User: The target is a DUF2147 domain-containing protein from Bacteroidota.

Target sequence: MKYILLIALTFLFATQTRSHAKTLHTGSHVFTIQWISFNKASPGSVSIKSLGEDEYSIEGGQTDPATKEYVTIKGTFLDKGYTLKFNGRILSKINTINGGRPCERTGLSIFKATGTRKYWRLQQMLNCDGETTDYIDIFF

Starting nanobody, numbered sequentially rather than by an antibody scheme: QVQLQESGGGLVQPGGSLRLSCAASGDISNFFDYGWYRQSPGKQRELVATIARDGDTNHVYSVKGRFTISRENAKNAWYLQMNSLKPEDTGVYYCHARIDRRGKSWGQGTQVTVSS

Backbone model:
Amino acid sequence: MKYILLIALTFLFATQTRSHAKTLHTGSHVFTIQWISFNKASPGSVSIKSLGEDEYSIEGGQTDPATKEYVTIKGTFLDKGYTLKFNGRILSKINTINGGRPCERTGLSIFKATGTRKYWRLQQMLNCDGETTDYIDIFF
Amino acid sequence: QVQLQESGGGLVQPGGSLRLSCAASGDISNFFDYGWYRQSPGKQRELVATIARDGDTNHVYSVKGRFTISRENAKNAWYLQMNSLKPEDTGVYYCHARIDRRGKSWGQGTQVTVSS
């Protein structure tokens, strides 16, 4: 009786640590903000490197060379499968949004993958102008 | 040029439901996004829910599980189903669309009052 209950409790905890459902590969990943992607500019990229366990570094961005519009990301994240718990800096500058001023998101952010989408999307979507939604995506 | 009009607001008891509708004056199928915002007394307007151009929905944490945004391109409309309403959901609800890089449109607002 006691050993069966201990095994069941241990097994329940073990199932919480099973493999990440999204395949996270280190190296180069496509990274975009919808404002630049809608202009058919080249997709951006980030470099993802393992820091051990479920922690990774990420750095890169997307730039439209014609308009000088951009998004950048630099920081670390914990990989929780469908969720990336990011800590760092995300900076964007889109000429028709926020008066053309940079918008900075610094600190904790969440990226989530849902449904059949092939990317994690930033959940802090509201731009610094308080009325524009930015879709910032890290592709699988 | 696209005009938006909300409907479906009103007075409801706590725990009740309302469905807000946003009717657009033209084709909505290629907007950049579709949204609902609200403004409570004495507060700034805040995002409630959005549909991205690719169809992904997002709901702020305070309404997740209770509110559902949806879209019907054929009717040039999108909706907010609001269930399990609470007094703190009281406010003016606005629909919003980002039509393209420069164009955006706001509805006039519809009052939602949750009171016993």
């Amino acid at each position: 009786m006691k050993y069966i209950l201990l095994i069941a409790l241990t097994f329940l905890f073990a199932t919480q640590t099973r493999s990440h459902a999204k395949t996270l590969h280190t190296g180069s990943h496509v990274f975009t903000i919808q404002w630049i992607s809608f202009n058919k500019a080249s997709p951006g990229s980030v470099s993802i490197k393992s820091l051990g366990e479920d922690e990774y570094s990420i750095e890169g961005g997307q730039t439209d060379p014609a308009t000088k519009e951009y998004v950048t990301i630099k920081g670390t994240f914990l990989d929780k499968g469908y969720t990336l718990k990011f800590n760092g800096r995300i900076l964007s500058k889109i000429n028709t949004i926020n008066g053309g001023r940079p918008c900075e998101r610094t600190g904790l952010s969440i990226f989530k993958a849902t449904g059949t989408r092939k990317y994690w999307r930033l959940q802090q979507m509201l731009n610094c102008d308080g009325e524009t939604t930015d879709y910032i995506d890290i592709f699988f | 040029q696209v005009q938006l009009q909300e409907s479906g607001g009103g007075l409801v008891q706590p725990g009740g439901s309302l469905r807000l509708s946003c009717a657009a004056s033209g084709d909505i199928s290629n907007f950049f996004d579709y949204g609902w915002y609200r403004q409570s007394p004495g507060k700034q307007r805040e995002l409630v829910a959005t549909i991205a151009r690719d169809g992904d929905t997002n709901h702020v944490y305070s309404v997740k599980g209770r509110f559902t945004i949806s879209r019907e391109n054929a009717k040039n409309a999108w909706y907010l189903q609001m269930n399990s309403l609470k007094p703190e959901d009281t406010g003016v609800y606005y629909c919003h669309a980002r039509i393209d890089r420069r164009g955006k449109s706001w509805g006039q607002g519809t009052q939602v009052t949750v009171s016993s």

All structures and outcomes here are computed predictions, with no experiment to confirm them.

What does mutating the binder's Asn58 to Phe do?

Expert: Predicted binding is improved, and this variant becomes the baseline. In CDR2, Asn58 rests against target Met125, while Phe reaches Leu126 as well, so the ring probably covers this hydrophobic patch better. Among other shifts, binder Thr50 gains a hydrogen bond to target Thr133.

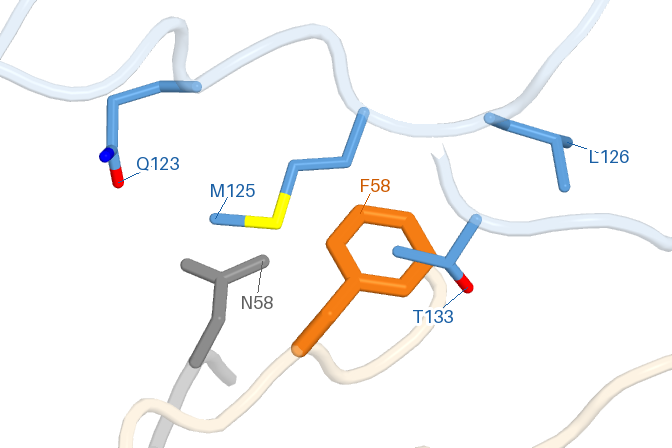
Asn58 to Phe, with the old side chain gray, the new one orange, and target Gln123, Met125, Leu126 and Thr133 blue. Only one of the repeated predictions is pictured each time, with dashes for its possible hydrogen bonds; the text goes by what most predictions agree on, which may be fewer bonds.

User: What about Gly55 to Asp?

Expert: Predicted binding is essentially unchanged, so Gly stays. Either residue at this CDR2 position only grazes target Arg117, and the added negative charge forms no salt bridge.

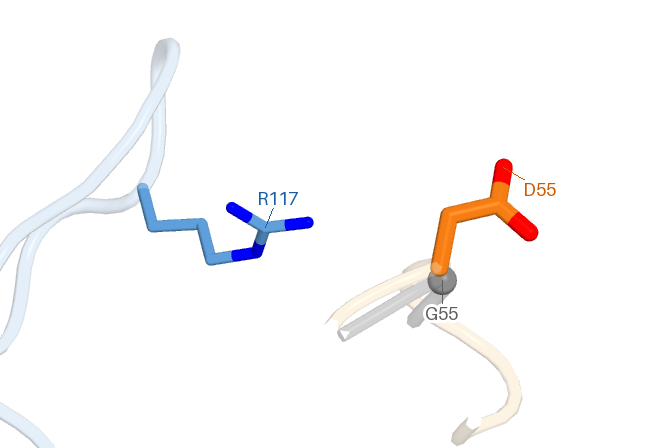
Gly55 to Asp, beside target Arg117.

User: And Phe58 to Tyr?

Expert: This leaves predicted binding about the same, and Phe is kept. Tyr still lies against target Met125 but trades Leu126 for Thr133. The ring appears to be the useful part, since the hydroxyl finds no hydrogen bond with the target.

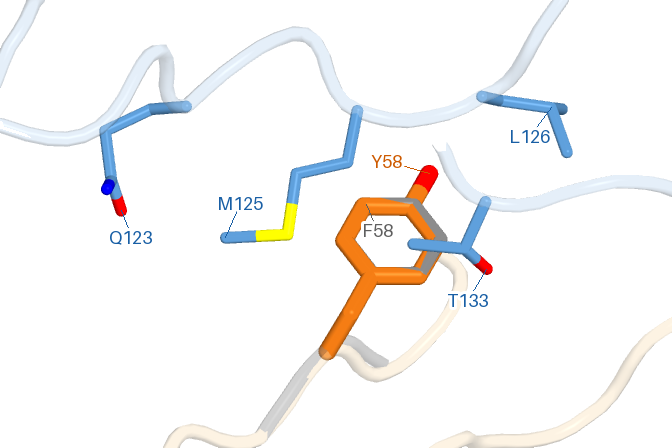
Phe58 to Tyr, with target Gln123, Met125, Leu126 and Thr133.

User: How does Asp33 to Met fare?

Expert: Predicted binding is greatly reduced. Asp33 in CDR1 sits against target Tyr135 and hydrogen-bonds to it, whereas Met only brushes Tyr135 and Thr133. Losing that polar anchor is a likely cause, and the salt bridge from binder Asp54 to target Arg117 also disappears.

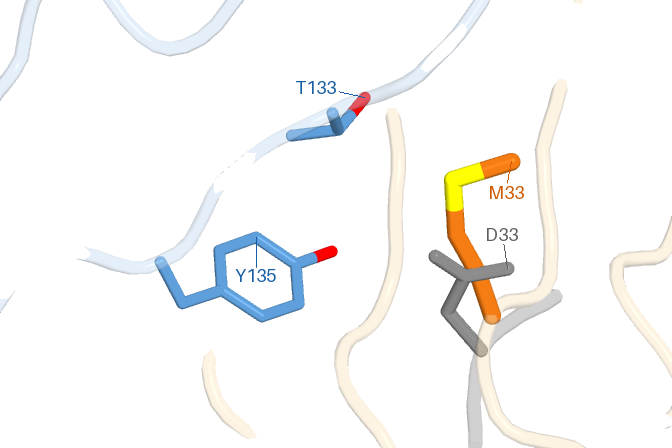
Asp33 to Met, near target Thr133 and Tyr135.

User: What happens with Ala52 to Ile?

Expert: It reduces predicted binding. Both side chains contact target Tyr135 from CDR2, but with Ile, nearby binder Asp54 loses its backbone hydrogen bond and salt bridge to target Arg117. The branched bulk may push the loop out of position.

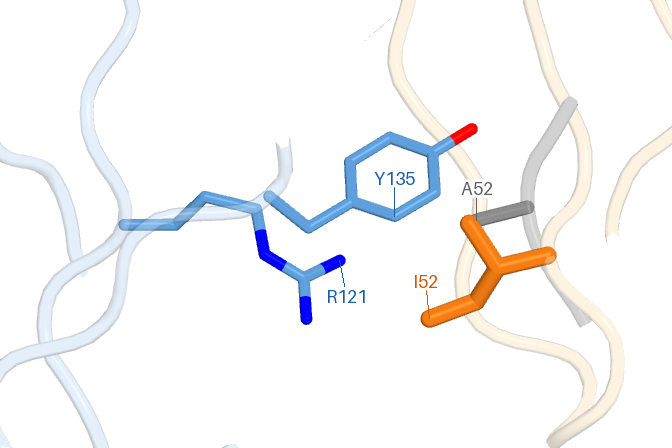
Ala52 to Ile, with target Arg121 and Tyr135.

User: And its neighbor, Ile51 to Val?

Expert: There is no appreciable change in predicted binding, so the baseline stands. Both residues make only glancing contact with target Tyr135, and the extra carbon of Ile seems to matter little.

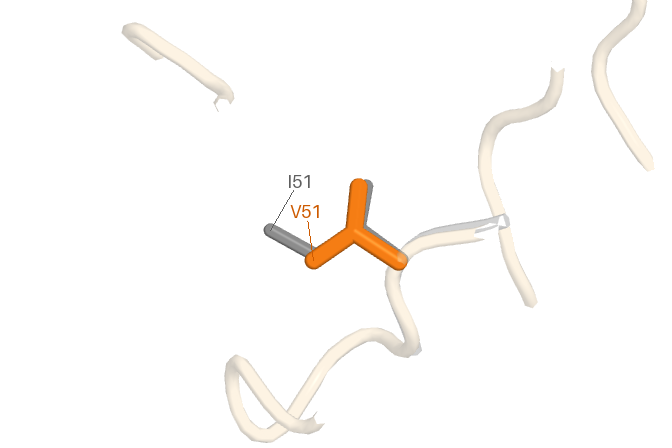
Ile51 to Val, with no target residue close enough to draw.

User: What does Tyr34 to Val do?

Expert: Predicted binding is improved, and Val34 joins Phe58 in the baseline. Neither Tyr nor Val at this CDR1 position touches the target consistently, so direct contacts do not explain the result. Binder Phe32 gains contact with target Gln34 and Trp35, and binder Asp54 settles against target Arg117, which suggests that the smaller residue lets the loops sit differently.

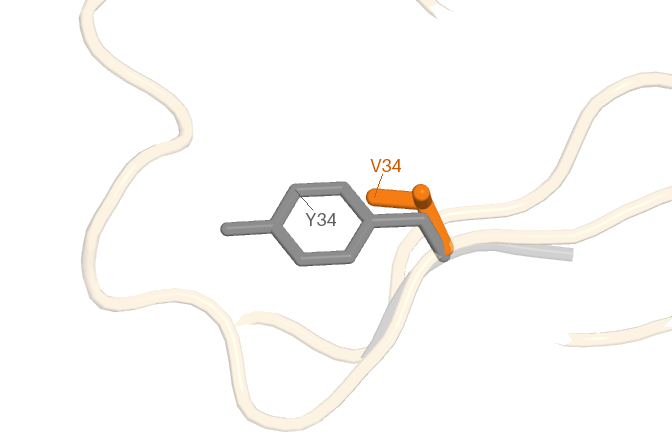
Tyr34 to Val, with no target residue near enough to show.

User: How about Arg98 to Gly?

Expert: Predicted binding is sharply reduced. Arg98 in CDR3 leans on target Trp35, and with Gly the nanobody has no reliable placement on the target. Arginine's long chain and flat tip suit an aromatic surface, so Gly probably removes that support and may also loosen the loop.

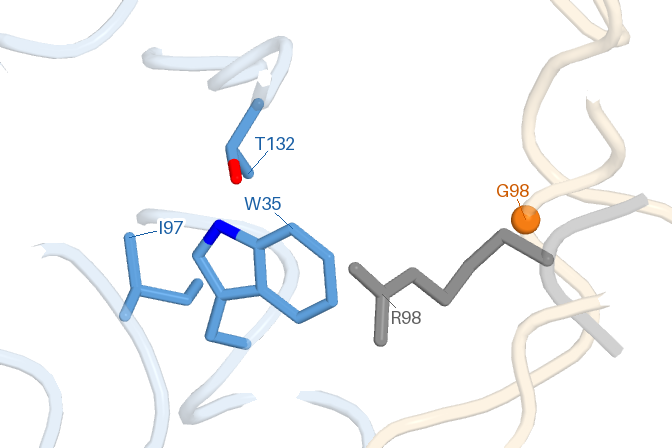
Arg98 to Gly, with target Trp35, Ile97 and Thr132.

User: And Arg101 to Leu?

Expert: The mutation greatly reduces predicted binding. Arg101 in CDR3 forms a salt bridge with target Glu69 and a hydrogen bond to the backbone of target Trp35. Leu lies against Trp35 but can make neither polar interaction, and hydrophobic contact apparently does not compensate.

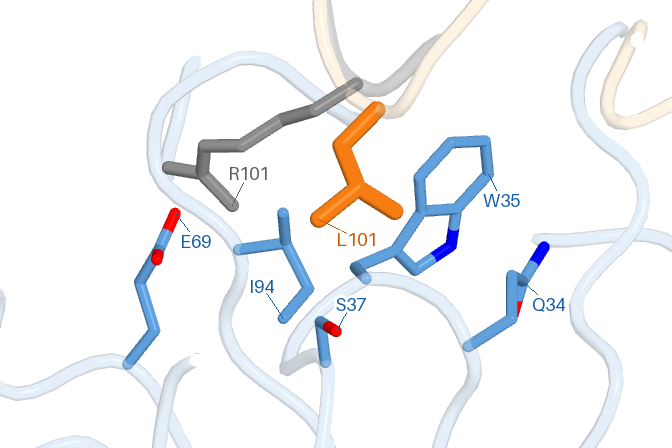
Arg101 to Leu, among target Gln34, Trp35, Ser37, Glu69 and Ile94.

User: What about Asp33 to Gly?

Expert: Predicted binding is heavily reduced. In the current baseline, Asp33 hydrogen-bonds to target Thr133 and Tyr135. Gly has no side chain to do so, which may be why the variant's docking becomes uncertain.

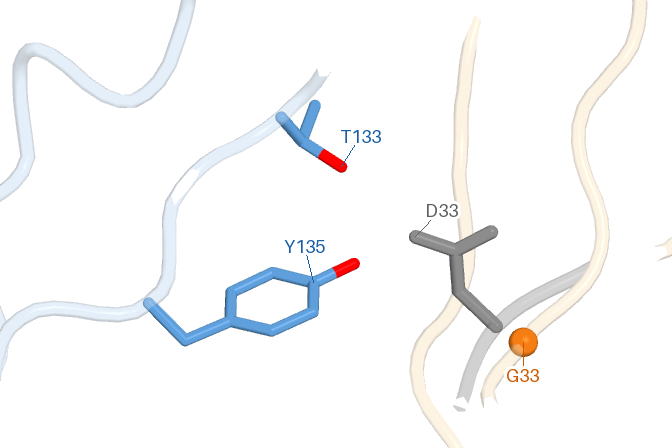
Asp33 to Gly, laid onto the baseline's pose, with target Thr133 and Tyr135.

User: And Asp33 to Leu?

Expert: Here too predicted binding is greatly reduced, and no dependable binding mode emerges. Leu resembles Asp in shape, but its side chain cannot hydrogen-bond to target Thr133 or Tyr135. Together with Met and Gly, this suggests that the site needs Asp's polar chemistry and that filling the space is not enough.

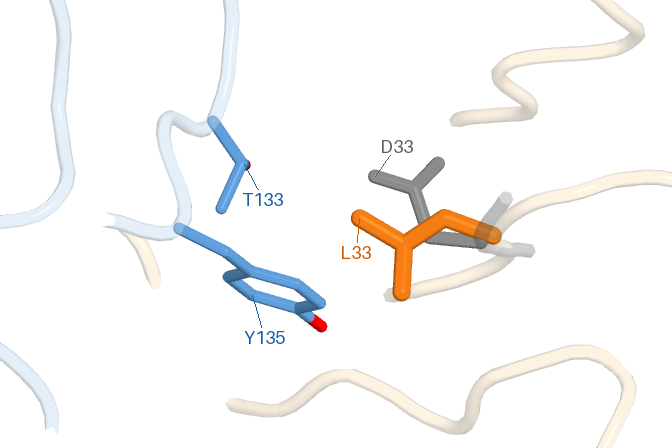
Asp33 to Leu, beside target Thr133 and Tyr135.

User: How does Arg101 to Tyr fare?

Expert: It brings a large reduction in predicted binding. Tyr contacts target Trp35 and hydrogen-bonds to target Glu69, but the salt bridge and the bond to the Trp35 backbone are gone. A neutral hydrogen bond seems a poor substitute for arginine's charge and multiple donors.

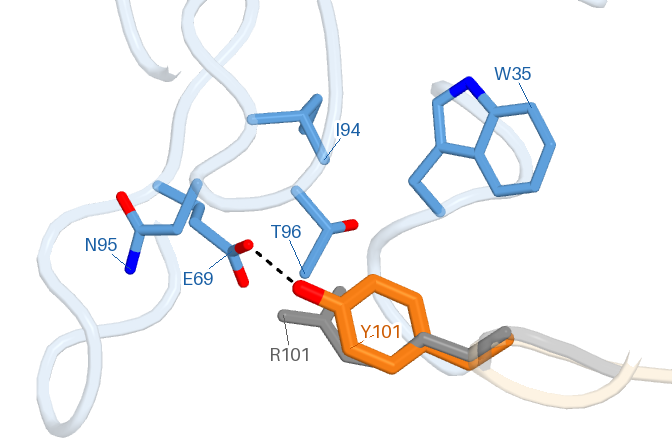
Arg101 to Tyr, with target Trp35, Glu69, Ile94, Asn95 and Thr96.

User: What happens with Phe58 to Leu?

Expert: Predicted binding is reduced. In this baseline Phe spans target Met125, Leu126 and Thr133, while Leu reaches only Met125. Since Tyr matches Phe and both Asn and Leu fall short, the patch appears to prefer a broad aromatic ring.

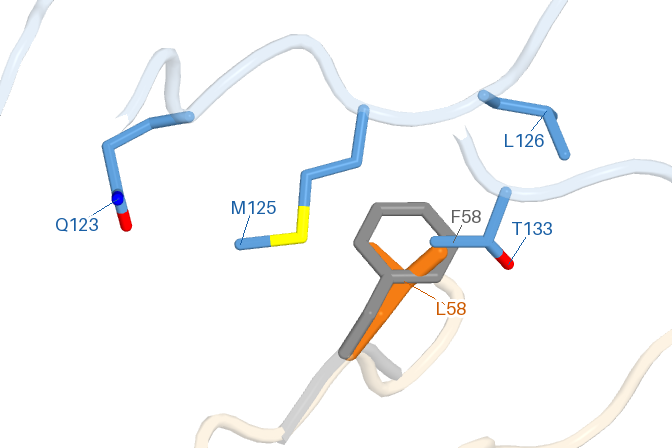
Phe58 to Leu, near target Gln123, Met125, Leu126 and Thr133.

User: And Asp56 to Tyr?

Expert: This variant has reduced predicted binding. From CDR2, Tyr lies against target Arg117, Arg121 and Met125 and hydrogen-bonds to Gln123. However, target Arg121 loses its salt bridges to both binder Asp56 and Asp54. Charge pairing is probably worth more here than the added surface.

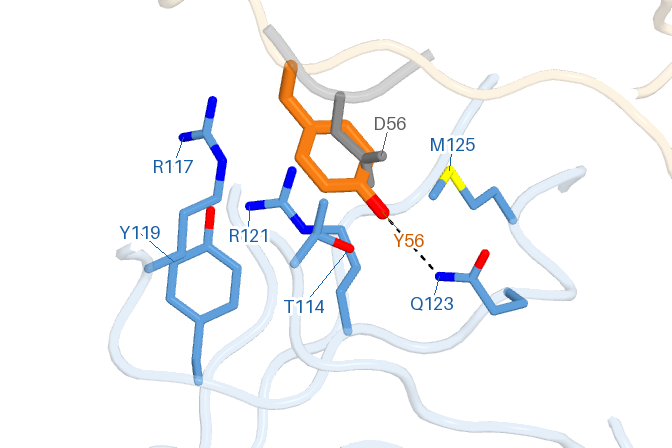
Asp56 to Tyr, with target Thr114, Arg117, Tyr119, Arg121, Gln123 and Met125.

User: What does Arg102 to Thr do?

Expert: Predicted binding is practically unchanged, and the mutation is not carried forward. Neither residue at this CDR3 position holds a lasting contact with the target, so the positive charge seems dispensable.

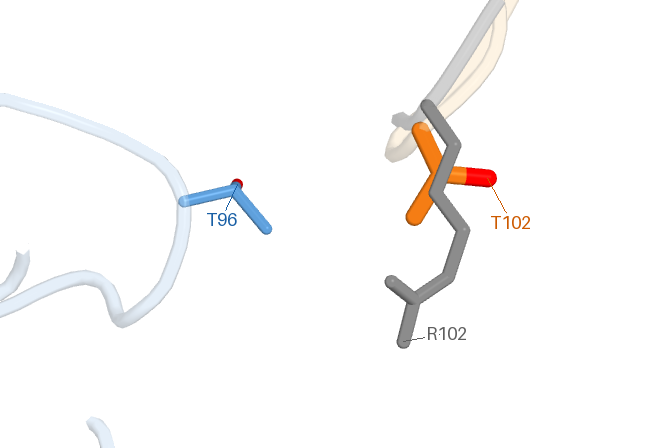
Arg102 to Thr, near target Thr96.

User: How about Arg101 to Met?

Expert: Predicted binding is severely reduced, and the nanobody cannot be placed with confidence. Met is long and flexible but cannot pair with target Glu69 or donate a side-chain hydrogen bond to the target's Trp35 backbone. As with Leu and Tyr, the missing guanidinium group is the likely reason.

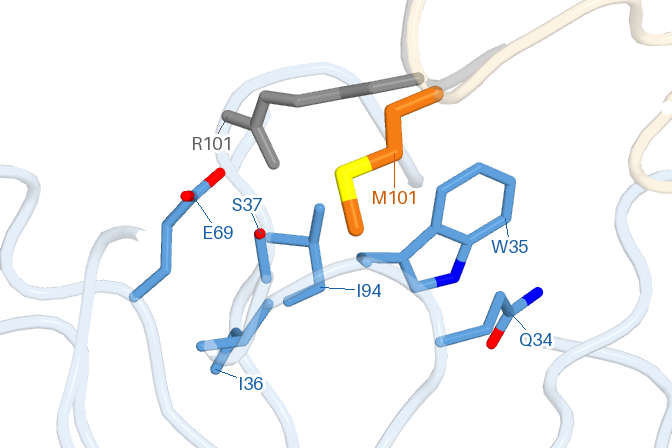
Arg101 to Met, laid onto the baseline's pose, with target Gln34, Trp35, Ile36, Ser37, Glu69 and Ile94.

User: And Arg102 to Tyr?

Expert: This improves predicted binding, and Tyr102 enters the baseline. Arg has no persistent contact and Tyr only skims target Thr96, which hardly explains the gain. The effect may be indirect: binder Arg98 now meets target Phe38, binder Leu47 meets target Leu126, and binder Phe32 trades target Trp35 for Tyr135.

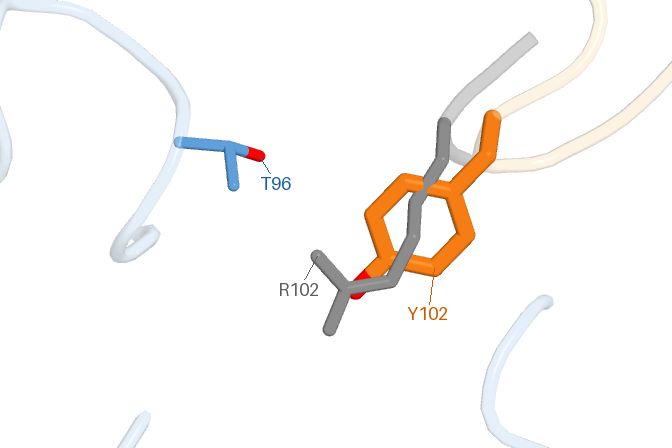
Arg102 to Tyr, beside target Thr96.

User: Which design is best overall?

Expert: The best combines Tyr34 to Val, Asn58 to Phe and Arg102 to Tyr. Its predicted binding is greatly improved over the start, and its interface is modelled with confidence.

Final sequence: QVQLQESGGGLVQPGGSLRLSCAASGDISNFFDVGWYRQSPGKQRELVATIARDGDTFHVYSVKGRFTISRENAKNAWYLQMNSLKPEDTGVYYCHARIDRYGKSWGQGTQVTVSS

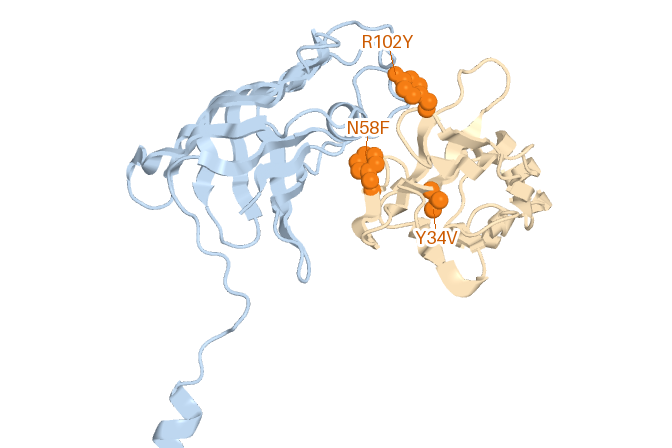
The final complex, with the target pale blue, the binder pale orange and side chains that differ from the start as orange spheres.

User: What does this target want from a binder?

Expert: The predictions favor specific polar anchors supported by aromatic contacts. On the binder, that means Asp33 to hydrogen-bond with target Tyr135, Arg101 to engage target Glu69 and the Trp35 backbone, and the acidic Asp54 and Asp56 opposite target Arg117 and Arg121.

They also favor an aromatic ring at binder position 58 over the patch around target Met125, and Arg98 against target Trp35 and Phe38. Binder Phe32, Tyr37 and Leu47 add contacts, though no variant tests them. Val34 and Tyr102 seem to help indirectly, while binder positions 51 and 55 tolerate the mutations tried.

The changes to avoid, going by the predictions, are trading the charged residues at binder positions 33, 56 or 101 for neutral ones, stripping the side chain from position 98, removing the ring at 58, and adding branched bulk at 52.